The target is an ArsR family transcriptional regulator from Synechococcus elongatus.

Target sequence: MNSAALAQVADYFKLLSESSRLQVLCTLKEGALSVSEIVAASGLGQANVSKHLKLLHQAGVVSRTPRQGCVYYEICDSTVFELCEVVSQRLVQHLAEQQAVLSHWR

Starting nanobody, numbered sequentially: EVQVVESGGGLVQPGGSLRLSCAASGFSLSSELTAIGWYRQAPGNQHERVAIIDSRGITDYPDSVKGRFTISRDNAKNTGYLQMNSLKSEDTAVYYCAAFDLLPSLLVYWGQGTQVTVSS

Backbone model:
């Protein structure tokens, strides 16, 4: 099998393997935001947010648009949210099973 | 405060239909990474998930209800629905709605339940 193709797939998954980068992605789920808006919504430091946005932009996951002295970022690769849906739905089903036992039996 | 309220339960004869509603407040289904699930529990049995629908509209059902139950969501009304057709006595249970806030929170909000009784 082509090991270069597997490396590309692995590199894509690495984009999703850091919780602070996922926090940045989650702020963008409702639309485009400026860096300062992402900082406020995520609760992360500006340098940290800027680092993650640069990595996401270089990977083609977000686009950046300059507007009147600000730069806005937006999800342009919907695949990132599709993967997050699949994984988080698996996790939440397990949580729901545990909570159903505790909530409805107590 | 987030609230989830089920409605639409009742008594129905075998072969009949019911439509359950799940109204959410304090929580927006219009957001990405949200889901609605329906669970049921009959006396003496463990709970069972009977349907789930995510923010993309992708659904999943166990074999026990596949083809008879249809889950849907109306994000503008912040409401989920479970259409139950061809009901059988085995479907008698309390039905619970779960609203899921997937990421970043991984939270589940439960309703109080609505009784469905299928009896001739």
């Amino acid at each position: 099998m082509n090991s270069a193709a597997l490396a590309q797939v692995a590199d894509y998954f690495k984009l999703l393997s850091e919780s602070s980068r996922l926090q940045v992605l989650c702020t963008l789920k409702e639309g485009a935001l400026s860096v300062s808006e992402i900082v406020a919504a995520s609760g992360l430091g500006q340098a940290n947010v800027s680092k993650h946005l640069k990595l996401l932009h270089q990977a083609g996951v977000v686009s950046r648009t300059p507007r009147q002295g600000c730069v806005y970022y937006e999800i342009c690769d919907s695949t990132v949210f599709e993967l997050c849906e699949v994984v988080s739905q698996r996790l939440v089903q397990h949580l729901a099973e545990q909570q159903a036992v505790l909530s409805h039996w107590r | 405060e987030v609230q989830v309220v089920e409605s639409g339960g009742g008594l129905v004869q075998p072969g009949g239909s019911l439509r359950l509603s799940c109204a959410a407040s304090g929580f927006s289904l219009s957001s990405e990474l949200t889901a609605i699930g329906w669970y049921r529990q009959a006396p003496g049995n463990q709970h069972e998930r009977v349907a789930i629908i995510d923010s993309r509209g992708i659904t999943d059902y166990p074999d026990s209800v596949k083809g008879r139950f249809t889950i849907s969501r109306d994000n503008a009304k912040n409401t989920g629905y479970l259409q139950m057709n061809s009901l059988k006595s085995e479907d008698t249970a309390v039905y619970y709605c779960a609203a899921f806030d997937l990421l970043p929170s991984l939270l589940v909000y439960w309703g109080q339940g609505t009784q469905v009784t299928v009896s001739s």

All structures and outcomes here are computed, and none is confirmed by experiment.

Q: Do the binder mutations L33→F and V108→P compromise predicted binding?

A: Yes, severely. In the parent sequence, L33 rests against target F81, C84 and E85, and V108 against target L95. The variant cannot be placed reliably, so its contacts offer no explanation.

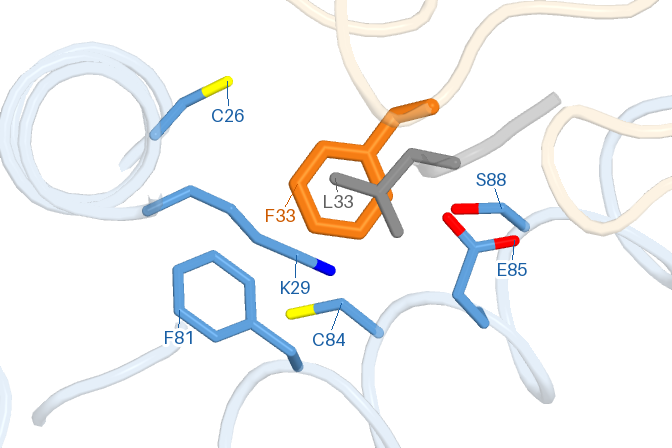
L33→F near target F81, C84 and E85, with the old side chain gray, the new one orange and target residues blue. In every panel, a dashed line is a polar contact in that particular model; the text goes by what most predictions agree on, which may be fewer bonds.

Q: True or false: relative to the parent sequence, L33→Y with S55→Y is expected to favor binding.

A: False; it is expected to disfavor binding strongly. Binder S55 and the backbone of L33 both hydrogen-bond to target E85. Two tyrosines may crowd that spot, though no dependable structure confirms it.

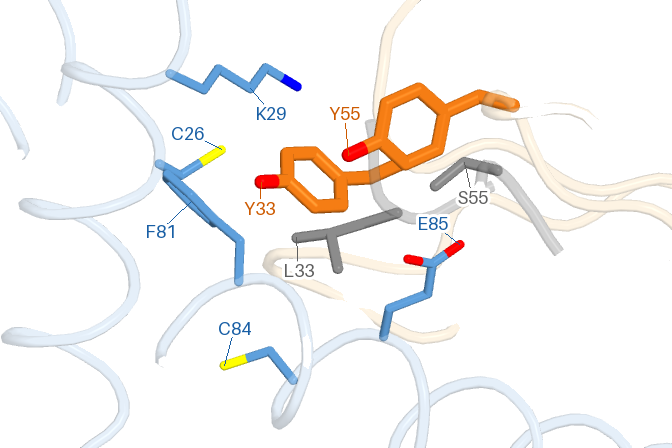
L33→Y and S55→Y near target F81, C84 and E85.

Q: Do L33→Y, D101→N and V108→L render the binder less effective in the prediction?

A: Yes, far less effective. The mutations enlarge two hydrophobic contact residues and remove a negative charge near target K29. The variant's placement is uncertain, and no single mutation can be blamed.

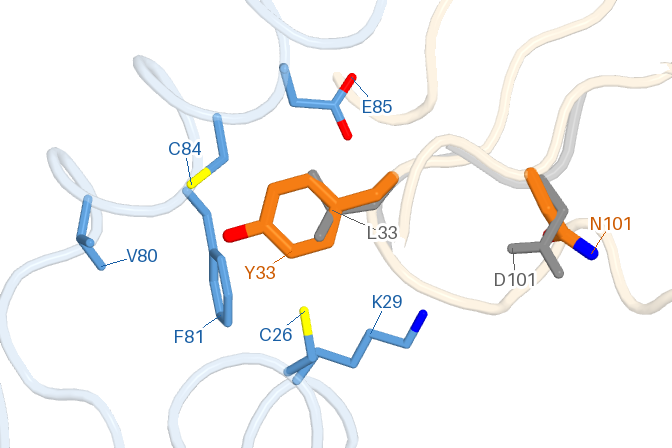
L33→Y and D101→N laid onto the parent's pose, near target K29, F81 and C84.

Q: Does the R56→N, V108→L variant show enhanced predicted affinity over the parent sequence?

A: No, greatly diminished. Binder R56 lies against target E82, an acidic neighbour that a shorter, neutral asparagine may suit less well. Without a reliable pose, this cannot be separated from the added bulk at position 108.

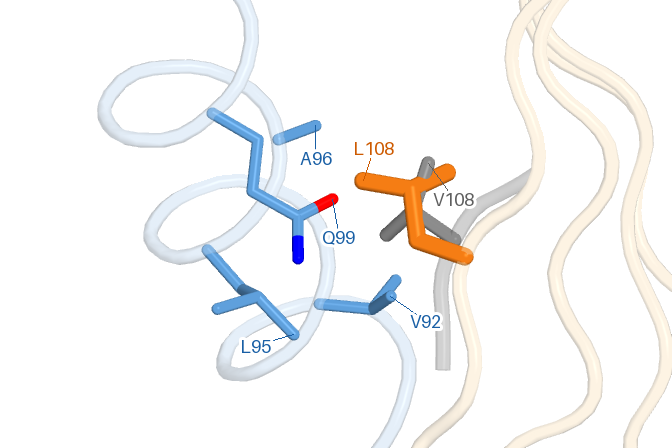
V108→L laid onto the parent's pose, near target V92, L95 and A96.

Q: With E32→W, L33→F and F100→Y, is the binder predicted to become less sticky?

A: No, stickier, and this variant becomes the parent sequence. W32 removes a negative charge near target E85, spreads over target K29, S78, F81, E82 and E85, and forms a backbone hydrogen bond with K29. F33 keeps the leucine's contacts and adds target C26 and K29. Y100 holds target V92 but leaves A96, and binder S31 loses its hydrogen bond to target E30. Wider packing and reduced repulsion may outweigh those losses.

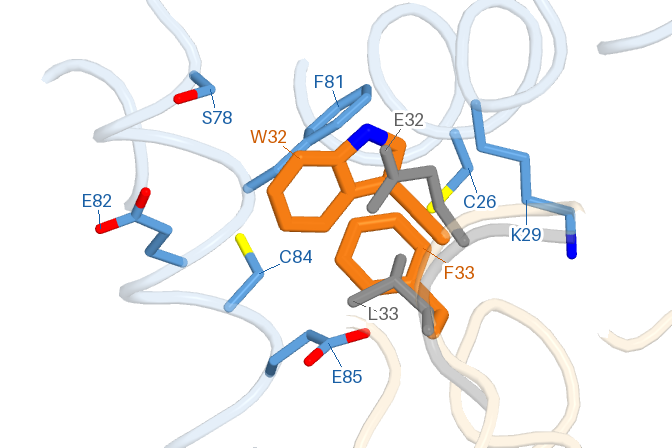
E32→W and L33→F near target C26, K29, F81 and E85.

Q: Tell me if D54→T, L103→I and P104→D compromise modelled binding.

A: Yes, badly. In the parent, L103 nestles against target C26, C84 and S88, and its backbone hydrogen-bonds to target K29. Branching its side chain closer to the backbone and replacing the adjacent proline could distort CDR3, but the variant has no trustworthy pose.

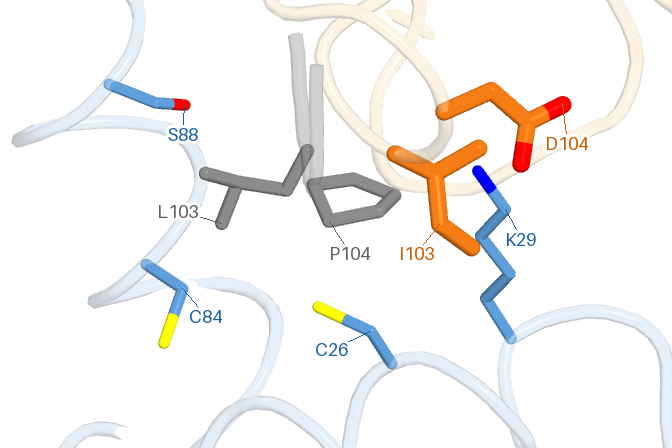
L103→I and P104→D laid onto the parent's pose, near target C26, K29, C84 and S88.

Q: True or false: D54→E, S55→K and L102→H are predicted to favor binding.

A: False; they are predicted to disfavor it. E54 keeps a negative charge near target E85, and K55 loses the serine's hydrogen bond to that residue. H102 gains hydrogen bonds to target S88 and Q89, and binder R56 a salt bridge to target E82, but these apparently do not compensate.

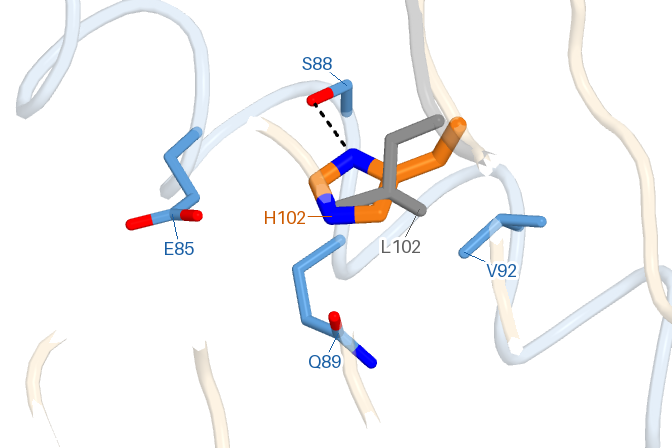
L102→H near target E85, S88, Q89 and V92.

Q: Do W32→E, F33→L and D54→Y make the binder less effective, as computed?

A: No, more effective, and this is the new parent sequence. Positions 32 and 33 regain their starting residues and touch less of the target. Y54 trades a hydrogen bond to target Q89 for packing against E85 and Q89. The binder shifts, and its S31 again hydrogen-bonds to target E30. A neutral ring plausibly suits E85 better than another acid, though the trial does not isolate it.

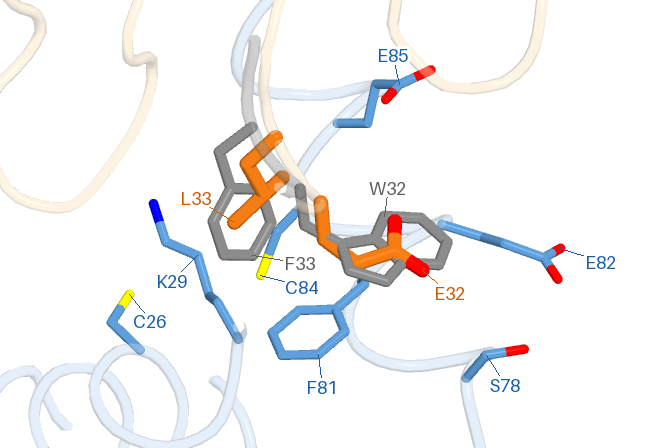
W32→E and F33→L near target K29, F81, C84 and E85.

Q: Does the S55→R, I58→T variant show enhanced predicted affinity?

A: Yes, enhanced, and both mutations join the parent sequence. R55 keeps a backbone hydrogen bond to target E85 but loses the serine's side-chain bond, while position 58 only grazes target Q89 before and after. The contacts do not explain the gain, although positive charge may suit this acidic patch.

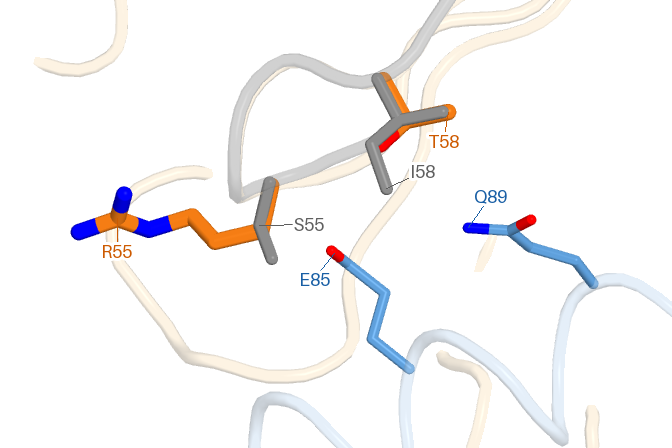
S55→R and I58→T near target E85 and Q89.

Q: Tell me if Y100→F, L102→V and L106→I compromise predicted binding.

A: Yes, heavily. F100 adds contact with target A96, I106 adds target L95, and V102 stays on target S88. However, the pose shifts and binder S31 no longer packs against target E30, so the local gains may come at the cost of overall fit.

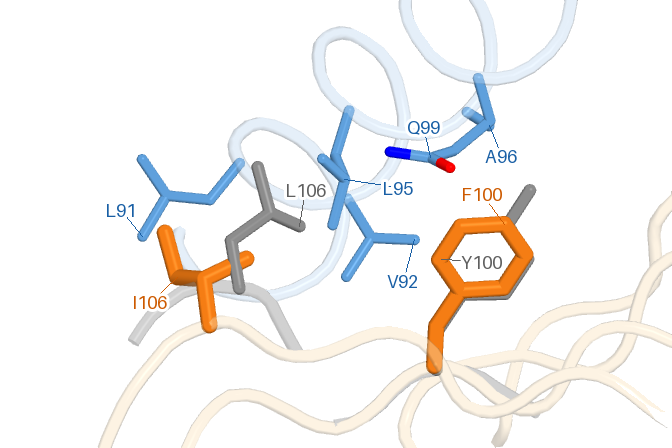
Y100→F and L106→I near target L91, V92, L95 and A96, with the parent laid onto the new pose.

Q: True or false: E32→M, Y54→G and L107→E would favor binding in the prediction.

A: False; they would strongly disfavor it. M32 stays on target F81 and E107 merely brushes target V92. Glycine gives up most of the tyrosine's contact with target E85 and Q89, a likely cost. The binder also moves, losing hydrogen bonds from its R49 to target Q93 and its R56 to target E85.

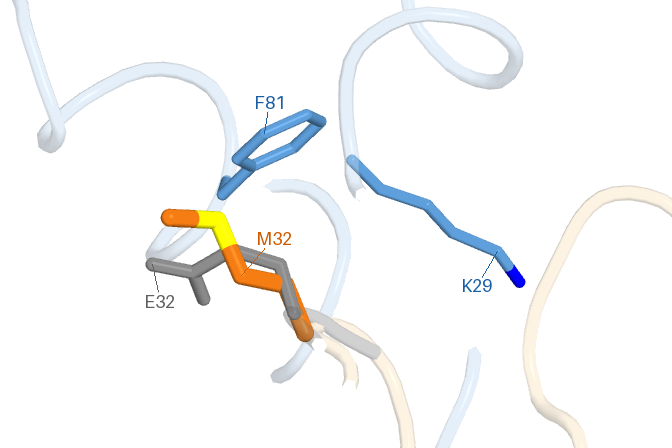
E32→M near target K29 and F81.

Q: Are S28→Y and L106→I expected to render the binder less effective?

A: Yes, much less effective. In the parent, S28 scarcely reaches target E30 and L106 lies against target L91. The variant has no reliable placement. Both trials containing I106 fare poorly, which suggests a preference for leucine without proving it.

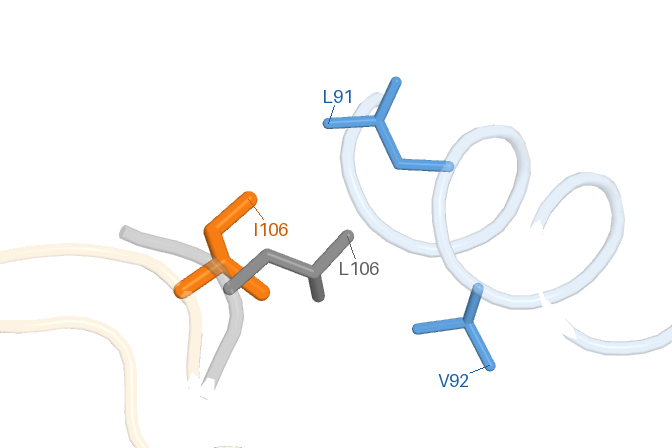
L106→I laid onto the parent's pose, near target L91 and V92.

Q: Does the S31→H, Y54→H, T58→Y variant show enhanced computed affinity?

A: No, sharply diminished. H31 still touches target E30 but lacks the serine's hydrogen bond. H54 adds target V86, and Y58 finds no steady partner. Binder R49 loses its bond to target Q93, and R56 its salt bridge to target E82. These polar losses may account for the drop.

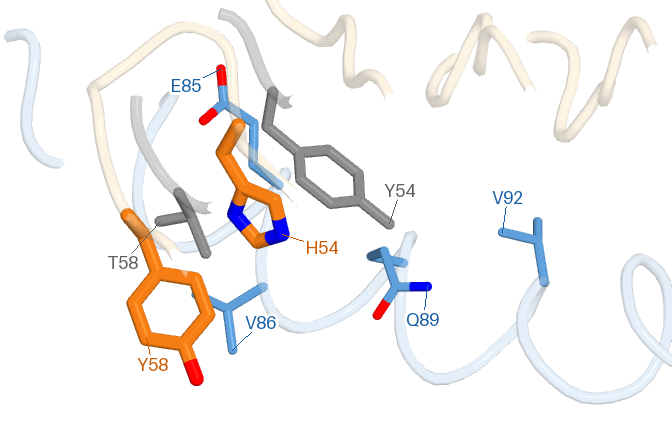
Y54→H and T58→Y near target E85, V86 and Q89.

Q: With L33→F, Y54→G and D101→N, does the modelled binder become less sticky?

A: Yes, far less sticky. F33 loses contact with target E85, G54 hardly reaches the target, and neutral N101 cannot keep the aspartate's salt bridge to target K29. The pose shifts, also breaking the hydrogen bond to target E30 and the salt bridge to target E82. Any of these losses could contribute.

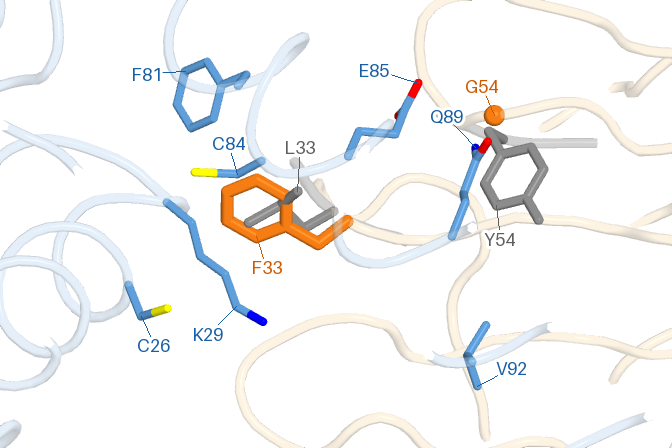
L33→F and Y54→G near target F81, C84, E85 and Q89.

Q: Do S28→T, L33→T and L102→I compromise expected binding?

A: Yes, greatly. T28 remains peripheral and I102 adds target L91 and V92. T33 hydrogen-bonds to target K29 but gives up packing against F81 and E85, so a small polar residue probably fills this site poorly. The bonds to target Q93 and E82 also disappear.

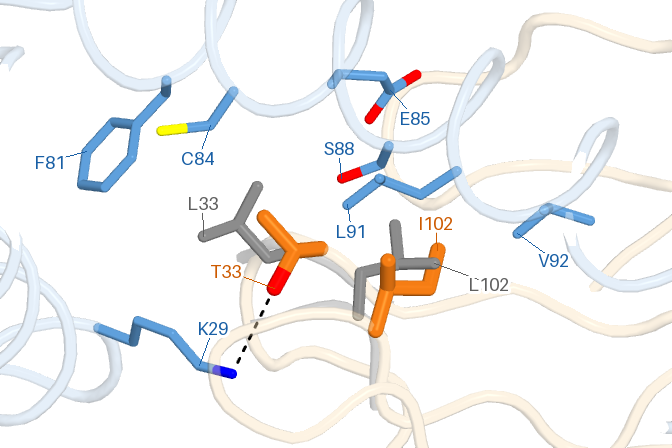
L33→T and L102→I near target K29, F81, C84, L91 and V92.

Q: True or false: E32→W, L33→F and L106→P are predicted to favor binding.

A: False; they are predicted to disfavor it strongly. In a shifted pose, W32 covers target C26, K29, F81 and their neighbours, F33 moves to target C84 and V87, and P106 touches target L91 and L95. Hydrogen bonds to target E30 and Q93 are lost. The same aromatic pair accompanies an earlier gain, so the proline or the changed CDR2 may make the difference.

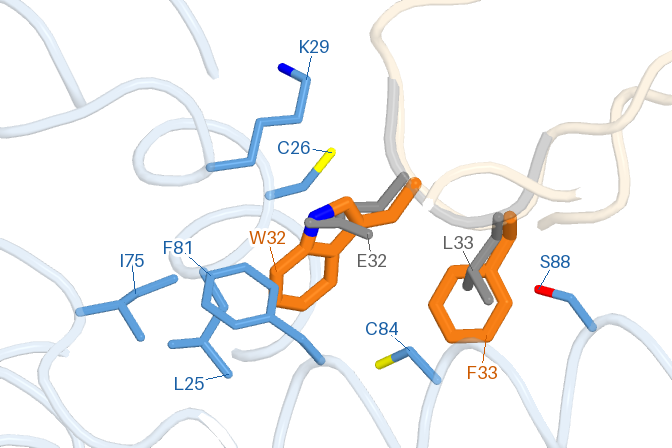
E32→W and L33→F near target C26, K29, F81 and C84, with the parent laid onto the new pose.

The best design carries D54→Y, S55→R, I58→T and F100→Y. Its predicted binding is far better than the starting nanobody's, with moderate confidence in the modelled interface.

Final sequence: EVQVVESGGGLVQPGGSLRLSCAASGFSLSSELTAIGWYRQAPGNQHERVAIIYRRGTTDYPDSVKGRFTISRDNAKNTGYLQMNSLKSEDTAVYYCAAYDLLPSLLVYWGQGTQVTVSS

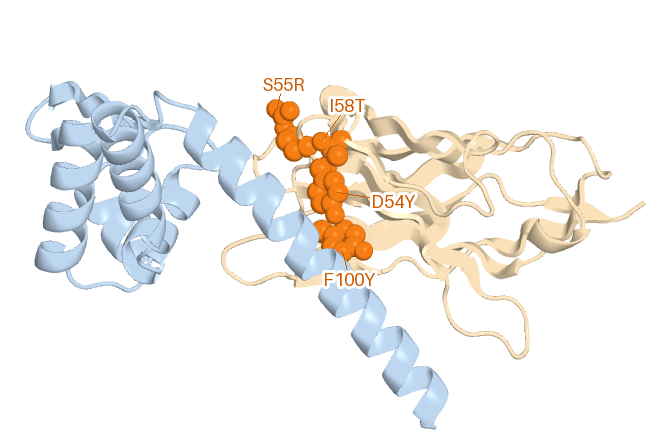
The final complex, with the target pale blue, the binder pale orange and side chains that differ from the start as orange spheres.

The predictions favor a binder that lays hydrophobic side chains along the target's helical surface: L33 against target F81 and C84, L103 against C84, P104 against C26, L102 against S88, L106 against L91 and Y100 against V92. Facing acidic target E82 and E85, they favor a CDR2 with tyrosine at 54 and arginines at 55 and 56. Polar links complete the interface, from binder S31 to target E30, R49 to target Q93, and D101 and the L103 backbone to target K29.

They disfavor variants with glycine or an acid at binder position 54, tyrosine or threonine at 33, asparagine at 101, or replacements for the CDR3 leucines and V108. Extra packing tends not to pay when the polar links break. Because every trial combines mutations, each single-position preference remains an inference.